Engineer: The target is the ascorbate-specific PTS system EIIA component from Eubacterium, or possibly one domain of it: MISNFLNESTIQLQLEAKNMEESIALAAKPLVENGSILEGYIDQMVNAVKELGPYIVIVPGFALAHGRPSENVIKQSMSMATFKTPVIFGHESNDPVTTVMVIASPDDGGHVDALASVSKLLLNEAFMTTLKNTNDVREIMRYFEEDGNE

The starting design is a 70-residue minibinder: NFIRLIILFIRLFSLLLLILSGARILKIEDEEERKKFFKKYWKFAKKLKKKVKKKVKKLEEEEEEEEEEQ

Where does it sit?

Analyst: Its first helix lays leucines and I19 against a largely nonpolar patch formed by the target's I58, V59, L64, L115, L122 and L123. Its second helix covers the target's E51 through Y55 and reaches H91 through S93. All structures and binding effects here are computed, not measured. Each mutant is compared with the parent, meaning the best design so far.

Engineer: What does L15A do? The binder's L15, in the first helix, rests against the target's I58, V59, S119 and L122.

Analyst: Predicted affinity decreases sharply, and the mutant has no reliable placement on the target. Alanine is probably too short to fill the space between those residues.

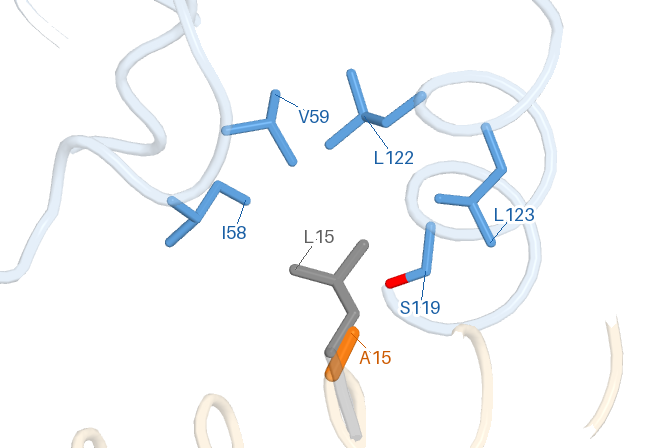
L15A overlaid on the parent's pose, with the old side chain gray, the new one orange, and target I58, V59, S119, L122 and L123 blue. These views use one predicted model apiece and draw its polar contacts as dashes; the text follows the consensus of the predictions, so the two can differ.

Engineer: And R11K? R11, a turn earlier, lies against the target's L123.

Analyst: The calculation is indifferent, so the parent stays. Lysine also meets L123, suggesting that the contact uses the hydrocarbon stem both residues share.

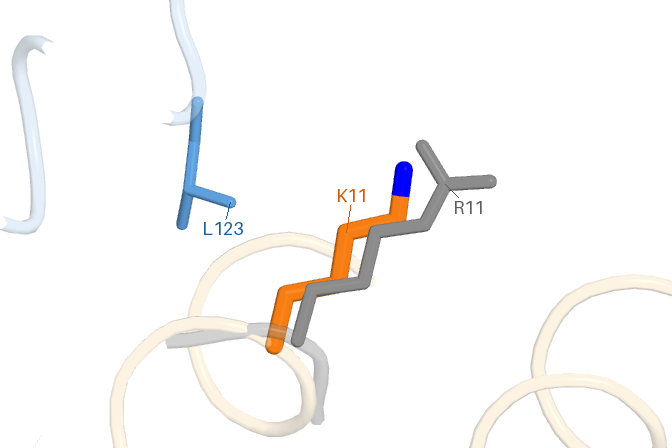
R11K beside target L123.

Engineer: What about R34W, in the second helix? R34 forms a salt bridge with the target's E51, touches L52 and sits near the like-charged R68.

Analyst: It is strongly disfavored by the calculation, with no dependable binding position. Tryptophan cannot form the salt bridge and may also be too bulky, and this mutant cannot separate those explanations.

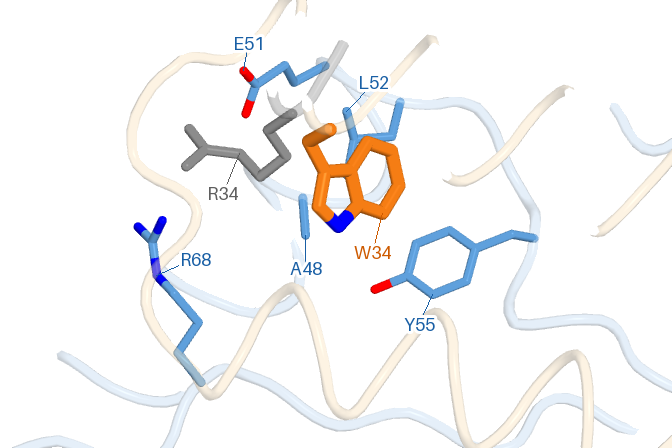
R34W overlaid on the parent's pose, with target A48, E51, L52, Y55 and R68.

Engineer: How does L15I fare, where leucine meets the target's I58, V59, S119 and L122?

Analyst: Predicted affinity is about level, and leucine stays. Isoleucine keeps V59 and S119 and reaches L123, but loses I58 and L122, while the binder's L16 loses the target's A116. Equal nonpolar bulk seems adequate even in a different shape.

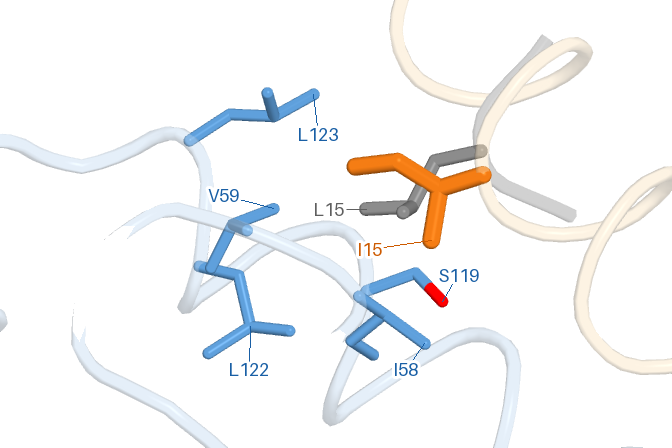
L15I among target I58, V59, S119, L122 and L123.

Engineer: What happens with K49I? K49, in the second helix, hydrogen-bonds to the target's S93.

Analyst: This replacement is predicted to diminish binding greatly, and the docking becomes uncertain. Isoleucine cannot make that bond and may suit a polar loop poorly, though so peripheral a contact hardly explains the size of the effect.

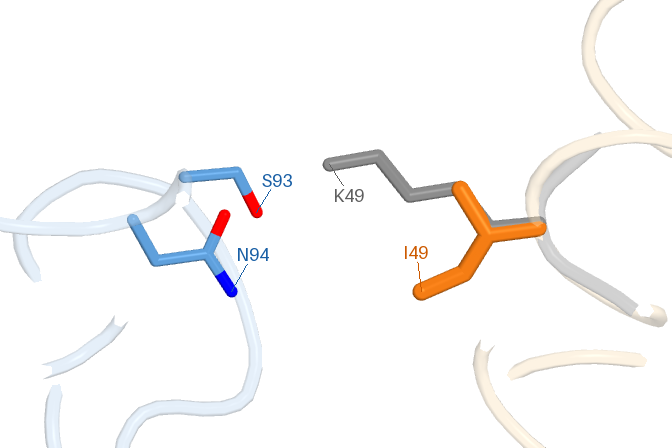
K49I overlaid on the parent's pose, with target S93 and N94.

Engineer: And L15E, replacing the leucine against the target's I58, V59, S119 and L122?

Analyst: Predicted affinity decreases steeply, with no trustworthy complex. Burying a carboxylate among mostly nonpolar groups would strip its water with little compensation, which is the likely cost.

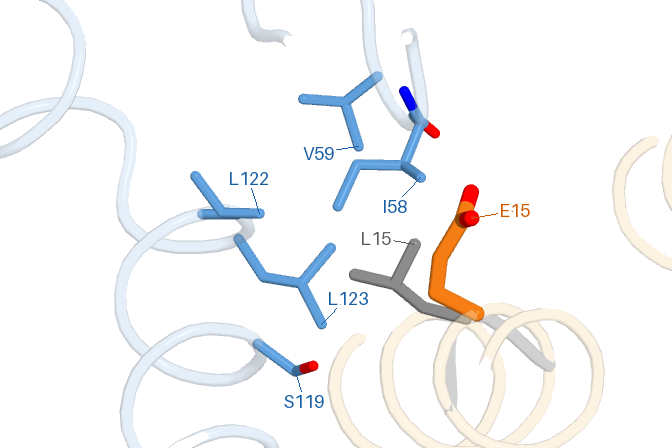
L15E overlaid on the parent's pose, with target I58, V59, S119, L122 and L123.

Engineer: What of R34Q, at the arginine that pairs with the target's E51 and touches L52?

Analyst: The calculation heavily disfavors it and finds no convincing placement. Glutamine is polar and slim, so bulk alone cannot explain both results here. Like tryptophan, it lacks positive charge, which points to the E51 salt bridge.

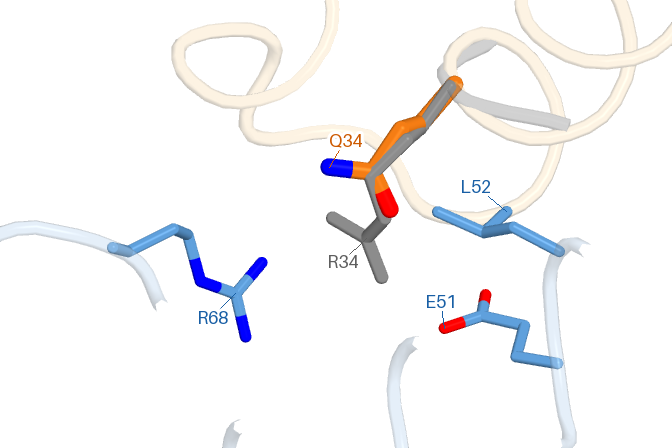
R34Q overlaid on the parent's pose, with target E51, L52 and R68.

Engineer: How about G22Q? G22, in the first helix, has no consistent contact with the target.

Analyst: Predicted affinity increases, and this mutant becomes the parent. Glutamine rests against the target's Y55 and hydrogen-bonds to both its backbone and H66. The binder's L26 also trades a contact with R68 for one with Y55. The amide probably satisfies polar groups that glycine cannot reach, and replacing glycine may steady the helix too.

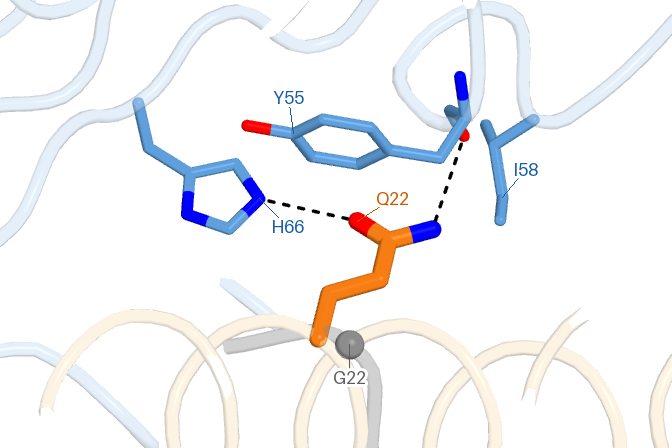
G22Q with target Y55, I58 and H66.

Engineer: And K27R? K27, at the end of the first helix, touches the target's P69 and D108, forming a salt bridge with the latter.

Analyst: Predicted binding is essentially unchanged, so lysine stays. Arginine loses P69 but keeps the salt bridge, and either positive group appears to serve.

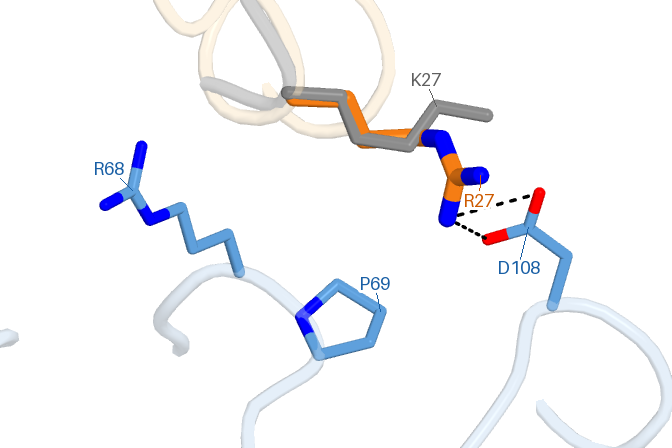
K27R with target R68, P69 and D108.

Engineer: What does L15N do? In this parent, L15 contacts the target's I58, V59, S119 and L123.

Analyst: It is predicted to diminish binding. Asparagine only grazes I58, V59 and L123, and the binder's L16 loses the target's A116. Alongside alanine, glutamate and isoleucine, this suggests that the position needs both size and nonpolar character.

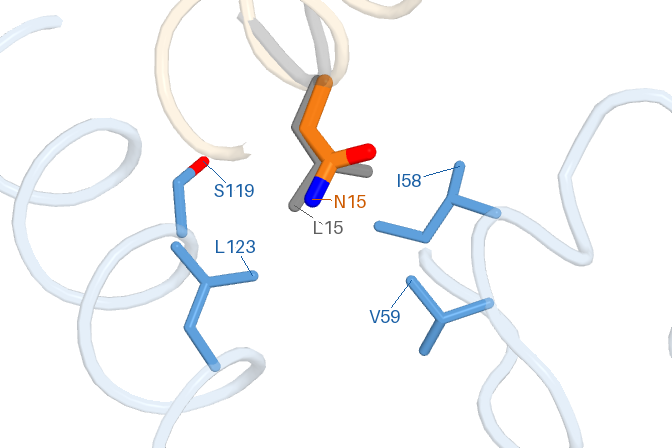
L15N among target I58, V59, S119 and L123.

Engineer: What about L18M? L18, in the first helix, makes no lasting target contact.

Analyst: The calculation has no real preference, and the parent stands. Methionine brushes the target's I58, while the binder's K27 loses P69. So light a touch probably buries too little surface to matter.

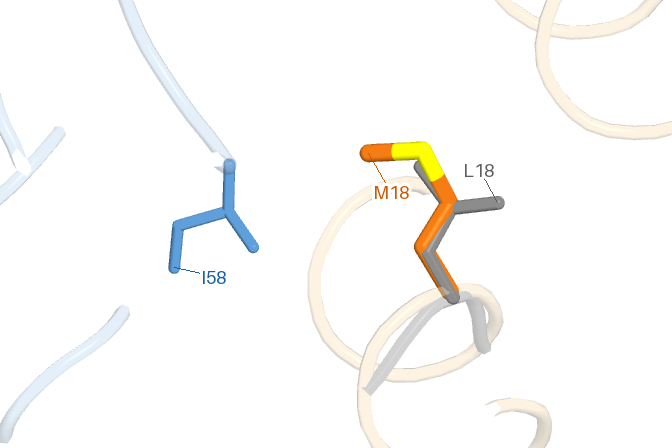
L18M near target I58.

Engineer: And I28W? I28, in the loop between the binder's helices, has no regular contact with the target.

Analyst: Predicted affinity decreases drastically, and the binder's position is no longer well defined. Interface contacts don't explain this. The large ring might disturb the turn that aligns the helices.

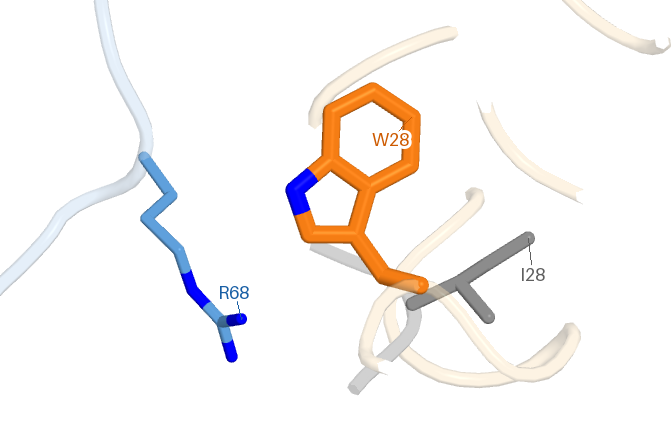
I28W overlaid on the parent's pose, with target R68.

Engineer: How does L16V fare? L16, in the first helix, lies against the target's L115, A116 and S119.

Analyst: Predicted affinity hardly moves, and leucine remains. Valine only skims A116 and S119, and a salt bridge between the binder's E29 and the target's R68 disappears. Close packing seems less important here than at position 15.

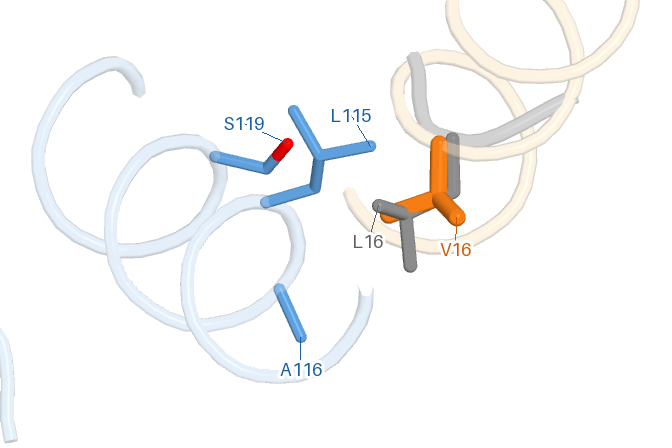
L16V with target L115, A116 and S119.

Engineer: What does R11K do in the current parent, where R11 still touches the target's L123?

Analyst: Again the calculation is neutral, so arginine stays. Lysine keeps L123, the binder's L15 loses it, and the binder's E31 gains contact with the target's E51. The two long stems appear interchangeable.

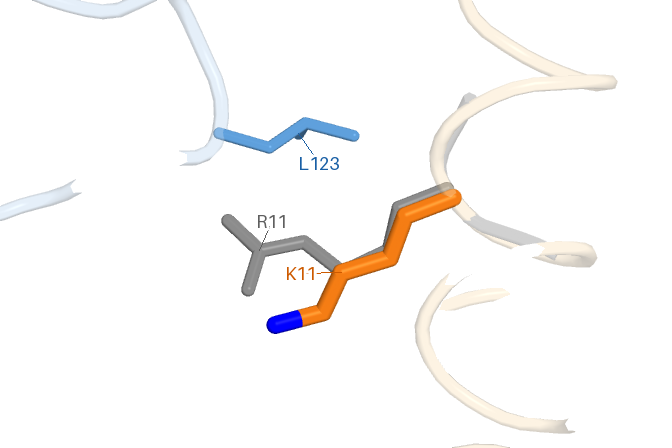
R11K next to target L123.

Engineer: And A23F? A23, in the first helix, only just reaches the target's H66.

Analyst: It is predicted to boost binding, and joins G22Q in the parent. Phenylalanine settles against the target's H66, H111 and L115, and the binder's Q22 now presses against H66 as well. The ring likely fills space that alanine leaves open.

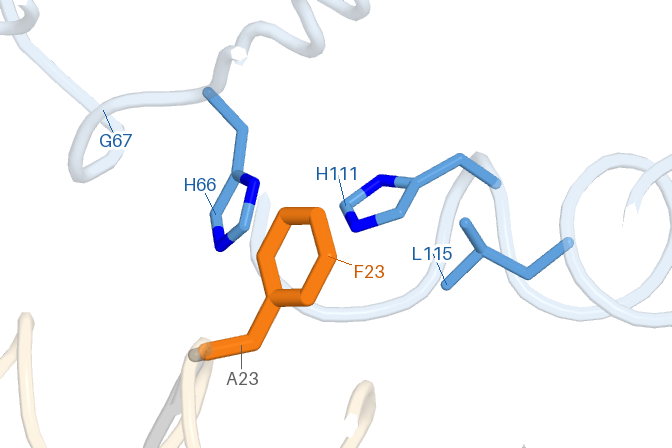
A23F with target H66, G67, H111 and L115.

Engineer: What about F38M? F38, in the second helix, leans on the target's L52 and Y55.

Analyst: It is favored by the calculation and is carried forward. Methionine touches the same residues, while the binder's L26 loses Y55. The contacts don't explain the gain, though a flexible side chain may fit more comfortably.

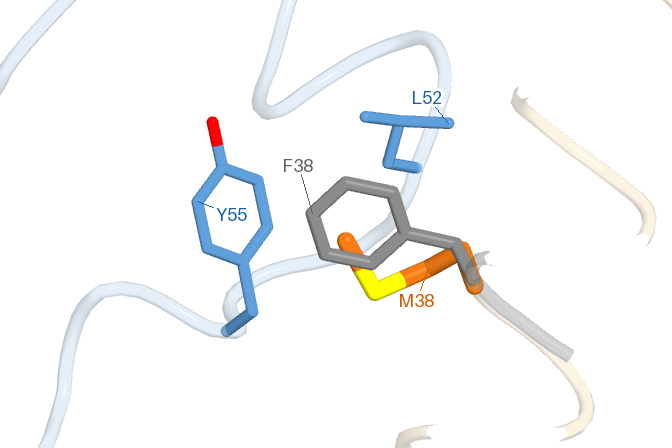
F38M against target L52 and Y55.

Engineer: Which design comes out best overall?

Analyst: G22Q+A23F+F38M, which has a confidently modelled interface and far higher predicted affinity than the start. Its sequence is: NFIRLIILFIRLFSLLLLILSQFRILKIEDEEERKKFMKKYWKFAKKLKKKVKKKVKKLEEEEEEEEEEQ

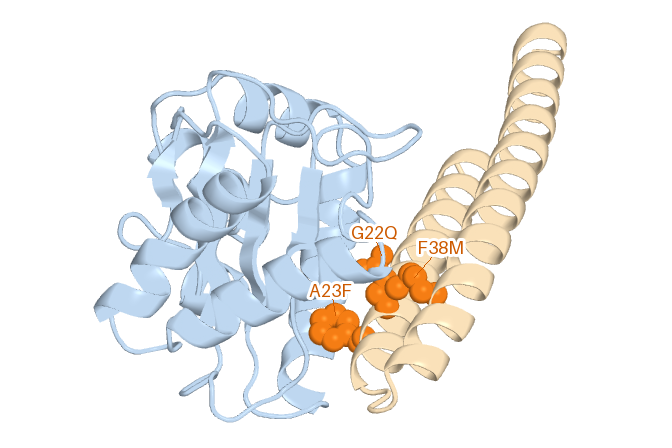
The final complex, with the target pale blue, the binder pale orange, and side chains that differ from the start as orange spheres.

Engineer: So what does this target want from a binder?

Analyst: The predictions favor a sizable nonpolar residue, leucine or isoleucine, at binder position 15 against the patch around the target's V59, and arginine at 34 facing E51. They also favor glutamine at 22 to hydrogen-bond with the target's Y55 backbone and H66, phenylalanine at 23 against H66 and L115, and methionine at 38 over L52 and Y55. The binder's L12, I19 and W42 make extensive modelled contacts, but no mutant tests them. Positions 11 and 27 accept either lysine or arginine, 16 tolerates valine, and 18 tolerates methionine.

The calculations argue against small or polar residues at 15, removing the charge at 34, tryptophan at 28, and isoleucine at 49, even though K49's hydrogen bond is absent from the final model.